# Nanobody swaps against a bacterial MmcQ-like protein

Target, the MmcQ-like protein: MNLNKAKTFCRSLPGAIESVKWGEVLVFTVGEKMFACTDADGESNRISFKVEDERFLELSDRPGFVPAPYLARAKWVMIEDVKTVAEDEAKALLRRSYELVFAKLSKKMQREIGEQV

Starting nanobody, numbered sequentially along the chain: QVQLVESGGGLVQPGGSLRLSCAASGFTDSDDAMTWVRQAPGKGPEWIATISKRGKTMYDDSTKGRFTISRDNAKNTLYLQMTSLKPEDTALYYCAKLGFLLGLEEKGGDDYRGPGTQVTVSS

Computed backbone of the complex, before any changes:
């Protein structure tokens, strides 16, 4: 996987919004809730995203994955370099992060996002 | 463990100037962006400015042109030069690693902010 393809995939998810926060963080949100983030300057290939509570330890111990800095308590992991992860797997992890965040949105918001697609 | 300690706050009149400092001790890595944040009573944290690991500066629109972020890597010190201060600038000002703001978004705590320095702008 490369970082540009990962960003394109995140943008393709229903209702996903890409923005720069605090001048440095590129954030992907659904319903104003983050599901992925990376550096805005493009000088790294790292990406962070939410995982299931039951998979957090497994994924965090995987080579090239770490608990996401500042976000580990919220069960986020970081791929240190997306080029080390197969494209299909990186897309599956990012889609799953989106699904976990989407499922916690209000029913009204879930319906509204569904109508926008 | 990194410790961050802010100083330079105080009481100033409207239109006044202050220079805030943030001294870092322990392991401090210039690999991370640093930020100034303020919090007024009854309000959430408000981002002011970021300086990247490469020295690029970015500002929130509310303070752009009045506030200047800088750092001295040899001294492990972050600065905020404030000018044309207004009563609405009254707040607790603290420095943090940028990742602290990510942690606030997800209700995560972190160890990477200082206790802050009070700025009060009042006639």
């Amino acid at each position: 996987m490369n970082l540009n393809k990962a960003k394109t995939f995140c943008r393709s998810l229903p209702g996903a919004i890409e923005s720069v926060k605090w001048g440095e963080v590129l954030v992907f949100t659904v319903g104003e809730k983050m599901f992925a983030c990376t550096d805005a300057d493009g000088e790294s290939n790292r990406i962070s995203f939410k995982v299931e509570d039951e998979r957090f330890l497994e994924l965090s111990d995987r080579p090239g994955f770490v608990p996401a800095p500042y976000l580990a308590r919220a069960k986020w992991v970081m791929i240190e370099d997306v080029k080390t992860v197969a494209e299909d797997e990186a897309k599956a992890l990012l889609r799953r992060s989106y699904e976990l965040v989407f499922a916690k949105l209000s029913k009204k918001m879930q319906r509204e996002i569904g109508e926008q697609v | 463990q990194v410790q961050l300690v802010e100083s330079g706050g105080g009481l100033v009149q409207p239109g006044g100037s202050l220079r805030l400092s943030c001294a870092a001790s322990g392991f401090t890595d210039s690999d991370d962006a640093m930020t100034w944040v303020r919090q007024a009573p009854g309000k959430g944290p408000e981002w002011i400015a970021t300086i990247s690991k490469r020295g690029k500066t970015m500002y929130d629109d509310s303070t752009k042109g009045r506030f200047t972020i800088s750092r001295d890597n040899a001294k492990n010190t972050l600065y905020l030069q404030m000018t044309s201060l207004k009563p609405e600038d009254t707040a607790l000002y603290y420095c943090a690693k940028l990742g602290f703001l990510l942690g606030l978004e997800e209700k995560g705590g972190d160890d990477y902010r200082g206790p802050g320095t009070q700025v009060t702008v009042s006639s």

All structures and binding outcomes here are computed predictions, not measurements.

## Arginine 54 to asparagine, glycine 99 to leucine, glycine 103 to aspartate, aspartate 110 to lysine

This mutant ranks worse than the starting nanobody, which remains the parent, the design that receives the next swaps. Position 54 lies in the binding loop CDR2, and the others in CDR3. Neither design is placed confidently on the target, so contacts cannot explain the difference.

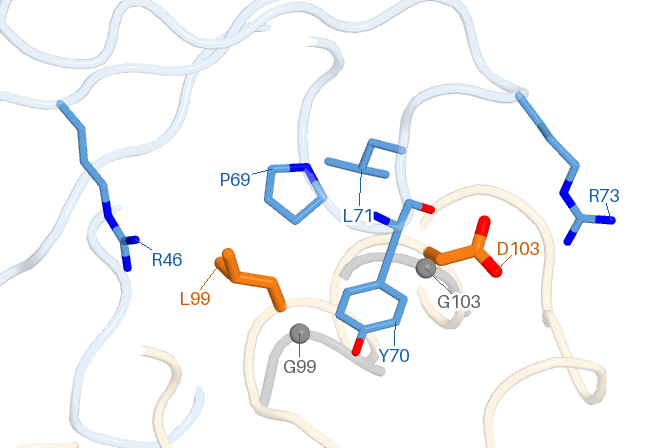
Glycine 99 to leucine and glycine 103 to aspartate near target Tyr70, Leu71 and Arg73, with old side chains gray, new ones orange and target residues blue. Only one of the repeated predictions is pictured each time, with dashes for its possible hydrogen bonds; the description keeps to bonds found in a majority of the models.

## Aspartate 29 to phenylalanine, methionine 58 to phenylalanine

The pair scores above the parent and is carried forward. The nanobody now has a defined pose, with Phe58 in CDR2 lying against target Gly23 and Glu24. Glycine leaves its backbone exposed, which may suit a flat ring. Phe29 in CDR1 makes no consistent contact, though an indirect contribution remains possible.

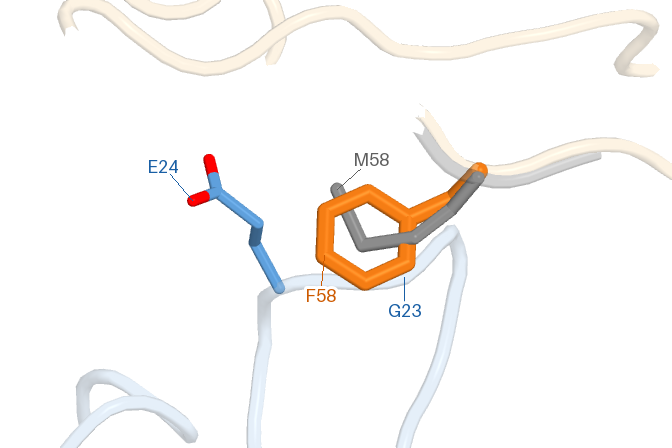
Methionine 58 to phenylalanine beside target Gly23 and Glu24.

## Phenylalanine 58 to aspartate, phenylalanine 100 to glycine, leucine 101 to aspartate, glutamate 106 to glutamine

Together these swaps rank far worse, and the pose becomes uncertain. In the parent, Leu101 rests on target Trp22, Phe100 grazes target Tyr70, and Glu106 meets target Met34, Leu71 and Trp76. Removing three hydrophobic side chains, including the ring at 58, probably sacrifices useful packing.

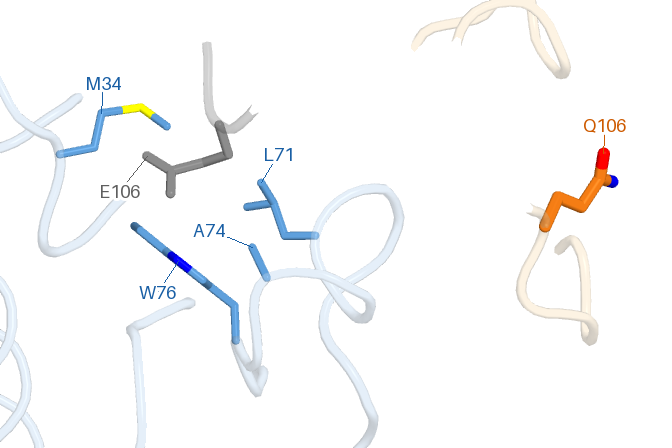
Glutamate 106 to glutamine, overlaid on the parent's pose, near target Met34, Leu71 and Trp76.

## Leucine 98 to phenylalanine, glutamate 106 to methionine

The mutant scores far below the parent and cannot be placed reliably. Methionine seems a reasonable match for the nonpolar target patch around binder position 106. Suspicion therefore falls on position 98, where leucine fits against target Trp22 and Val25 and a ring may be too bulky.

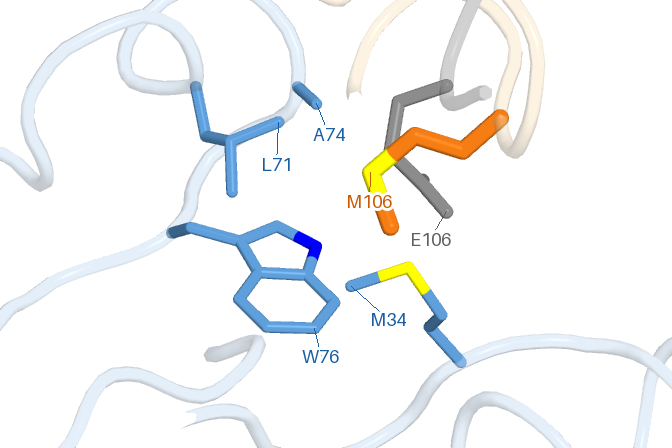
Glutamate 106 to methionine near target Met34, Leu71 and Trp76.

## Leucine 98 to asparagine, glycine 109 to histidine

This combination ranks far worse, with no dependable pose. Asparagine is close to leucine in size but polar, so it may be a poor partner for target Trp22 and Val25. Binder Gly109 only brushes target Tyr70 and Arg73, and the effect of histidine there cannot be separated out.

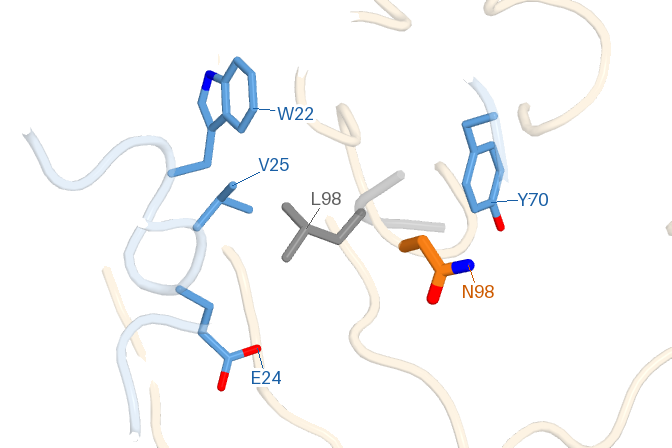
Leucine 98 to asparagine, overlaid on the parent's pose, near target Trp22 and Val25.

## Arginine 54 to tyrosine, phenylalanine 58 to leucine, glutamate 106 to isoleucine, aspartate 110 to methionine

These swaps score far below the parent and leave the placement unresolved. They disturb four contact points at once: Arg54's salt bridge with target Glu43, Phe58's packing, Glu106's nonpolar surroundings and Asp110's contact with target Tyr70. No single swap can take the blame.

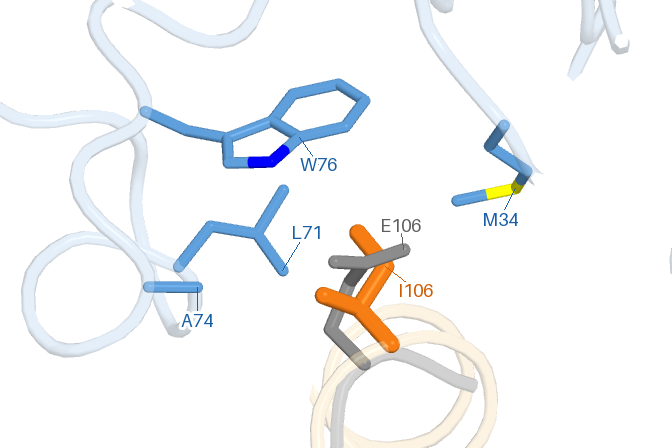
Glutamate 106 to isoleucine near target Met34, Leu71 and Trp76.

## Phenylalanine 100 to threonine, leucine 101 to serine

The mutant ranks far worse and loses its defined pose. Two hydrophobic CDR3 residues become small and polar. Because Leu101 lies against target Trp22 while Phe100 hardly reaches target Tyr70, the leucine is plausibly the greater loss.

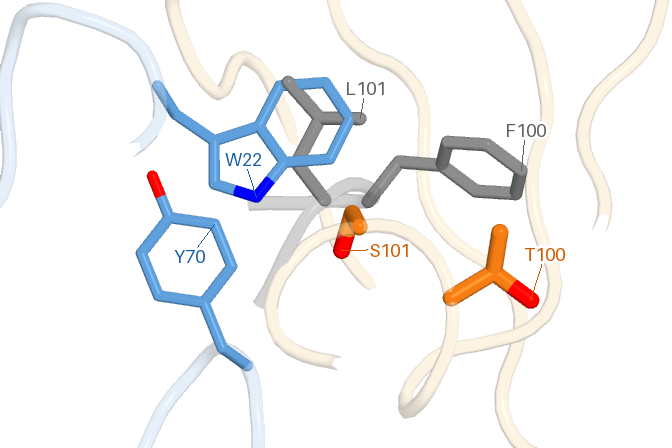
Phenylalanine 100 to threonine and leucine 101 to serine, with target Trp22 and Tyr70.

## Leucine 101 to tyrosine, leucine 102 to phenylalanine

With two new rings, the nanobody scores far below the parent and has no clear placement. Both parent leucines contact target Trp22, and Leu102 also reaches target Met34 and Leu71. The replacements offer plenty of nonpolar surface, so shape probably matters here too.

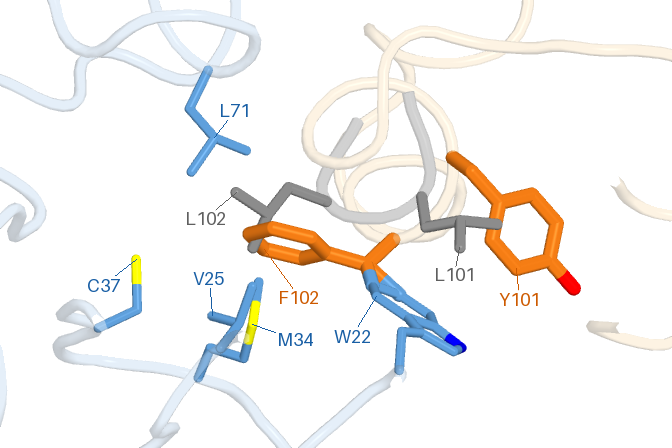
Leucine 101 to tyrosine and leucine 102 to phenylalanine near target Trp22, Met34 and Leu71.

## Glycine 99 to valine, glutamate 105 to aspartate

This pair ranks far worse, its pose uncertain. The parent's Glu105 forms a salt bridge with target Lys21 and leans on target Met34. Aspartate keeps the charge but is one carbon shorter and may not reach. Valine could also restrict the loop at Gly99, which only skims target Tyr70.

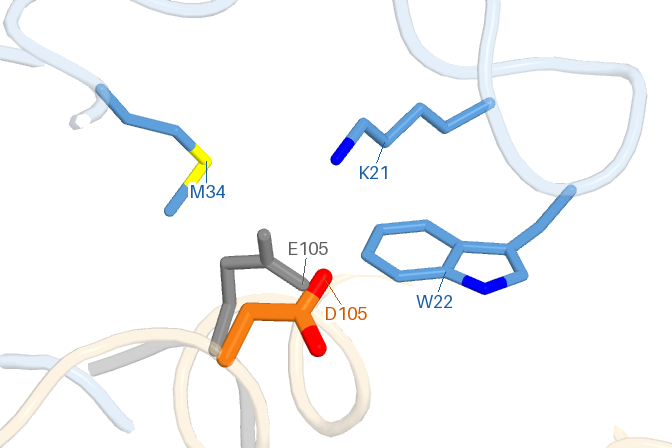
Glutamate 105 to aspartate near target Lys21, Trp22 and Met34.

## Glycine 109 to aspartate, aspartate 110 to phenylalanine

The mutant scores about level with the parent and is not kept. Asp109 gains packing and a backbone-to-backbone hydrogen bond with target Tyr70, while Phe110 loses the contact Asp110 had there. The interaction seems simply to shift by one residue.

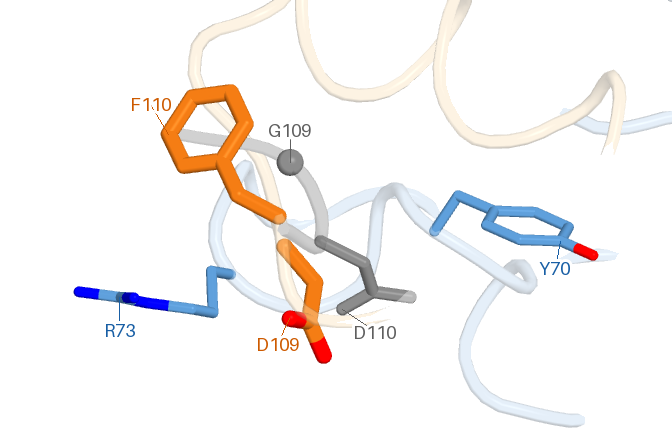
Glycine 109 to aspartate and aspartate 110 to phenylalanine, with target Tyr70 and Arg73.

## Leucine 98 to phenylalanine, leucine 101 to valine

These swaps rank far worse, and no reliable pose emerges. Both leucines touch target Trp22 in the parent. Enlarging one and shortening the other preserves their hydrophobic character but may spoil the fit around that ring.

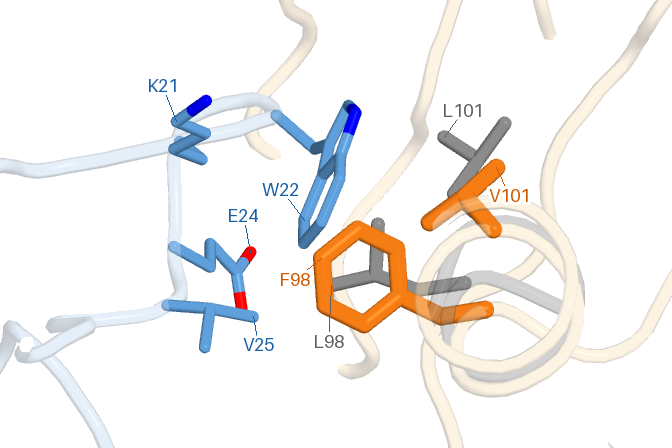
Leucine 98 to phenylalanine and leucine 101 to valine near target Trp22 and Val25.

## Phenylalanine 58 to leucine, glycine 99 to valine, glutamate 106 to arginine, glycine 109 to threonine

The result scores far below the parent, without a settled placement. The binder loses its ring against target Gly23 and Glu24, gives up two flexible glycines, and gains a long, positive side chain where Glu106 meets nonpolar residues. Any of these could contribute.

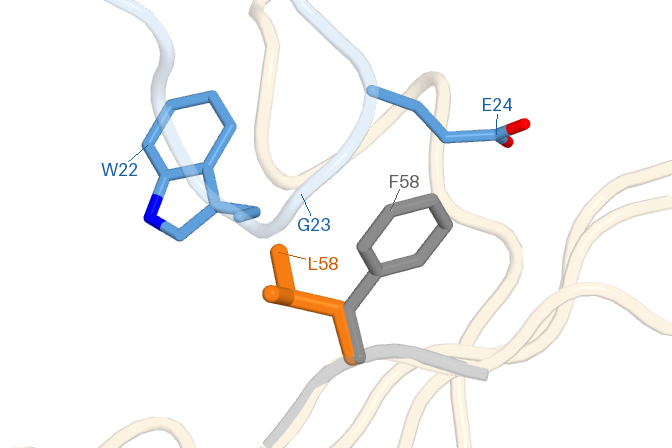
Phenylalanine 58 to leucine, overlaid on the parent's pose, near target Gly23 and Glu24.

## Phenylalanine 58 to histidine, glycine 103 to isoleucine, glutamate 106 to phenylalanine, glycine 108 to glutamine

The ranking is essentially unchanged, so the parent stays. His58 preserves the ring packing and adds hydrogen bonds to target Glu24 and the Gly23 backbone. Phe106 occupies the same patch as glutamate, and Gln108 remains peripheral. Ile103 settles against target Tyr70, but binder Lys97 and Asp110 lose contact with it, so gains and losses may cancel.

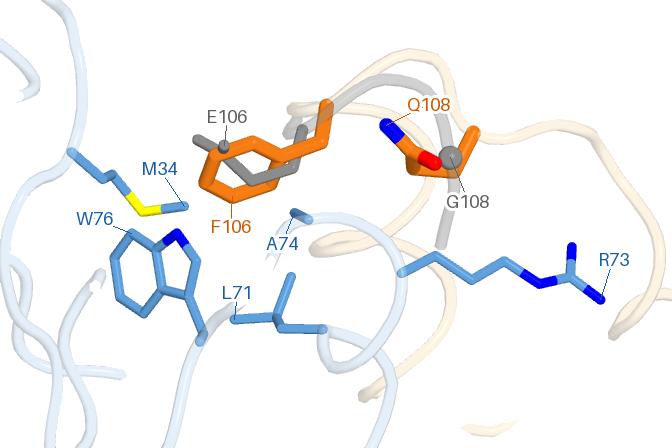
Glutamate 106 to phenylalanine and glycine 108 to glutamine near target Met34, Leu71, Arg73 and Trp76.

## Threonine 50 to tryptophan, arginine 54 to asparagine, glutamate 105 to aspartate, glycine 108 to glutamate

This mutant ranks far worse and lacks a trustworthy pose. Tryptophan removes the CDR2 threonine that hydrogen-bonds to the backbone of target Trp22. Asparagine cannot keep the salt bridge to target Glu43, and aspartate may strain the one to target Lys21. These polar losses could add up.

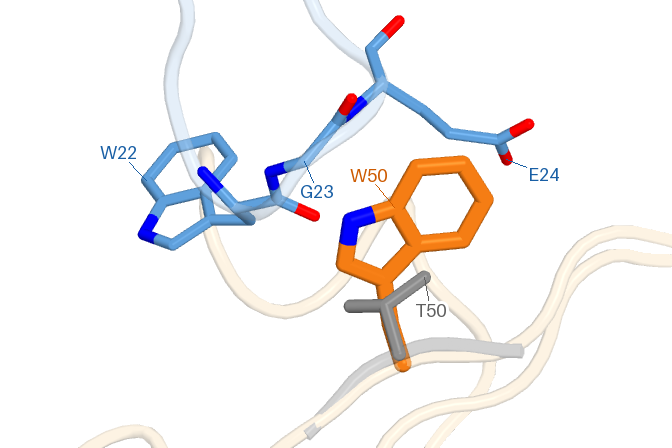
Threonine 50 to tryptophan, overlaid on the parent's pose, near target Trp22, Gly23 and Glu24.

## Alanine 33 to asparagine, threonine 50 to methionine, glutamate 106 to isoleucine, lysine 107 to glutamate

Scoring above the parent, this mutant replaces it, and all four swaps carry forward. Ile106 contacts target Met34, Leu71 and Trp76 as glutamate does, but presumably avoids the cost of burying a charge. Met50 trades threonine's hydrogen bond for contact with target Glu24. Asn33 has no stable target partner, Glu107 grazes target Ala74, and binder Asp110 gains a salt bridge with target Arg73. The credit belongs to the combination.

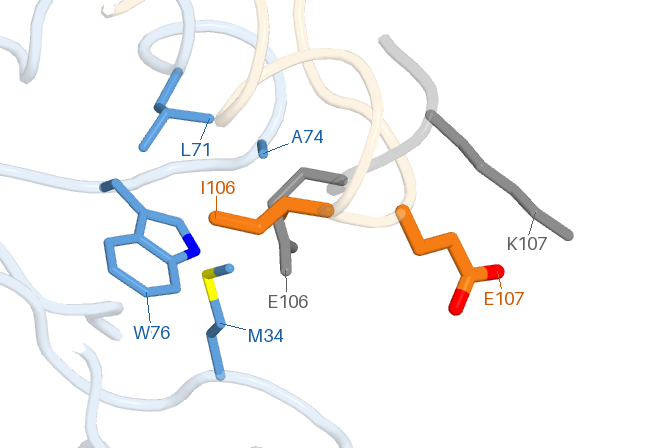
Glutamate 106 to isoleucine and lysine 107 to glutamate near target Met34, Leu71, Ala74 and Trp76.

## Glutamate 105 to aspartate, aspartate 110 to phenylalanine

Against the new parent, the pair ranks far worse and its placement is doubtful. Shortening residue 105 endangers the salt bridge to target Lys21, while phenylalanine removes the charge paired with target Arg73. Every mutant with Asp105 so far fares badly, though always alongside other swaps.

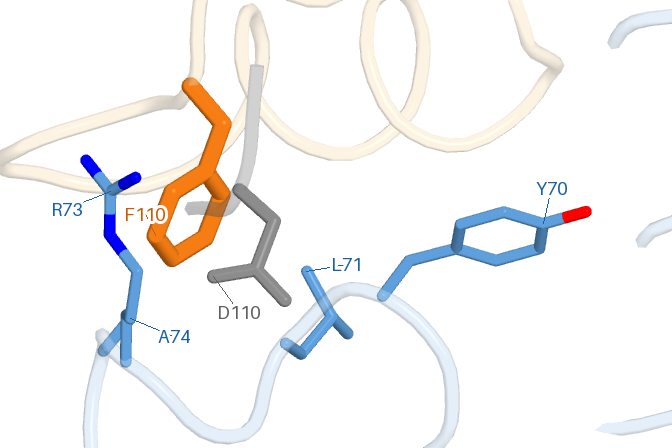
Aspartate 110 to phenylalanine near target Tyr70 and Arg73.

## Leucine 101 to glutamate, glycine 108 to isoleucine

The mutant scores far below the parent, with no convincing pose. A charge replaces the leucine covering target Trp22, probably a poor exchange. Isoleucine also adds bulk where Gly108 passes close to target Arg73 and Ala74.

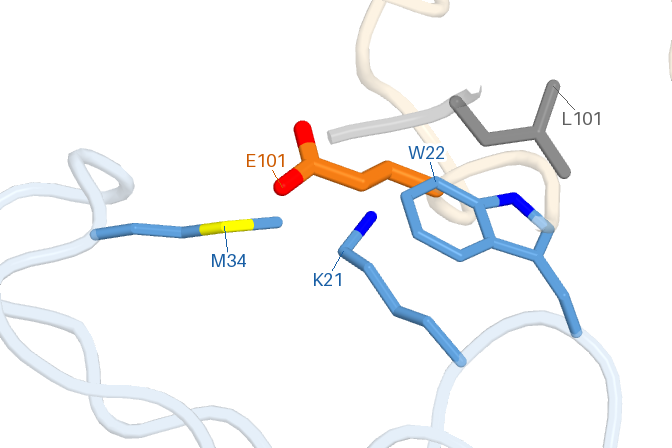
Leucine 101 to glutamate, overlaid on the parent's pose, near target Lys21, Trp22 and Met34.

## Lysine 97 to tyrosine, aspartate 110 to glutamate

These swaps rank worse and are dropped. Tyr97 contacts target Tyr70, as lysine does. Glu110 retains the packing and backbone hydrogen bond with that tyrosine, but touches target Arg73 without a salt bridge. The contacts do not reveal which swap is responsible.

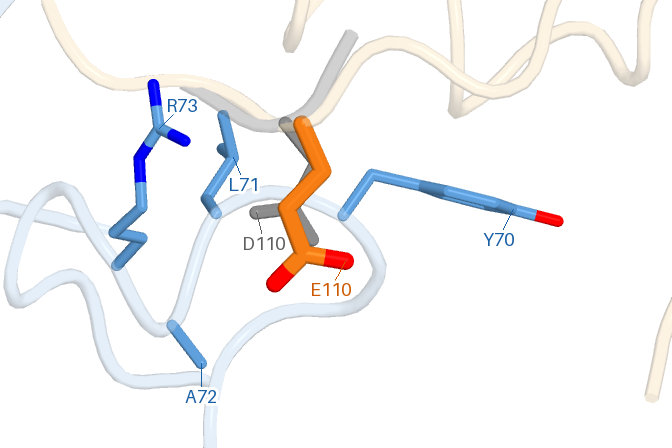
Aspartate 110 to glutamate near target Tyr70 and Arg73.

## Methionine 50 to threonine, aspartate 110 to glutamate

This mutant scores far above the parent, and both swaps are kept. Thr50 regains its hydrogen bond to the backbone of target Trp22, while Glu110 makes the same contacts as in the preceding mutant. Binder Leu98 shifts from target Trp22 to Glu24, and Phe100 engages target Tyr70 as binder Lys97 and Tyr112 leave it. The restored hydrogen bond is a plausible cause, although neither swap is tested alone.

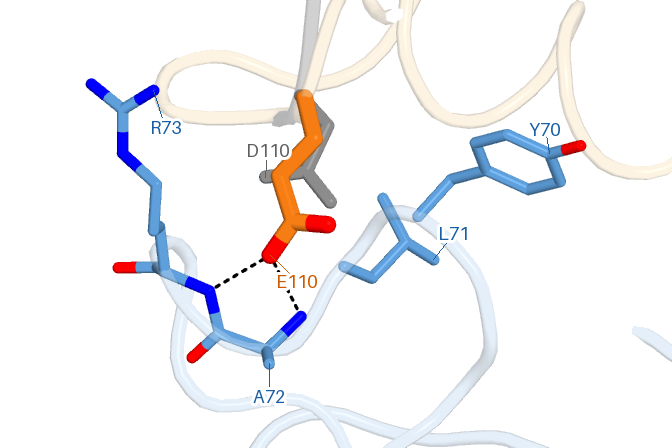
Aspartate 110 to glutamate alongside target Tyr70, Leu71, Ala72 and Arg73.

## What this target wants from a binder

The last mutant is the best overall and ranks far better than the start. It carries Phe29, Asn33, Phe58, Ile106, Glu107 and Glu110, and its predicted interface is confident.

Final sequence: QVQLVESGGGLVQPGGSLRLSCAASGFTFSDDNMTWVRQAPGKGPEWIATISKRGKTFYDDSTKGRFTISRDNAKNTLYLQMTSLKPEDTALYYCAKLGFLLGLEIEGGEDYRGPGTQVTVSS

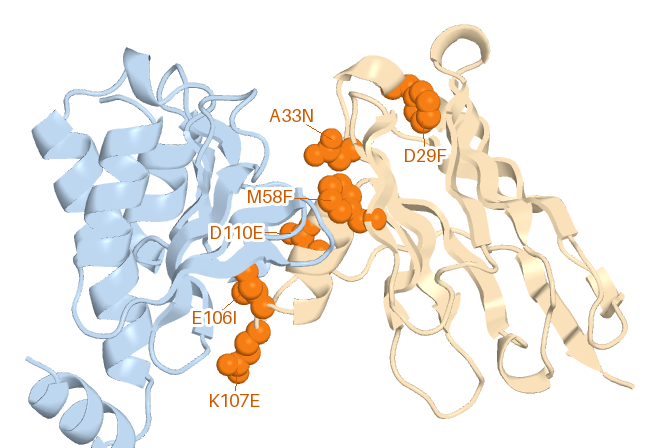
The final complex, with the target pale blue, the binder pale orange and side chains that differ from the start as orange spheres.

The predictions favor a closely fitted hydrophobic CDR3. Leucines at 98, 101 and 102 together cover target Trp22, Val25, Met34 and Cys37. Isoleucine at 106 meets target Met34, Leu71 and Trp76, while Phe100 lies on target Tyr70. Outside that loop, framework Trp47 adds packing on target Trp22, and a ring at 58 suits target Gly23 and Glu24.

Around this core, they favor well-placed polar groups: Thr50 for the backbone of target Trp22, Arg54 for target Glu43, and Glu105 for target Lys21. Binder residue 110 supplies a backbone hydrogen bond to target Tyr70, and its salt bridge to target Arg73 appears dispensable.

They disfavor mutants that resize the three leucines or make them polar, shorten Glu105, replace Arg54 or remove the ring at 58, and they suggest avoiding bulk at 50. Because every mutant combines swaps, each of these preferences is an inference.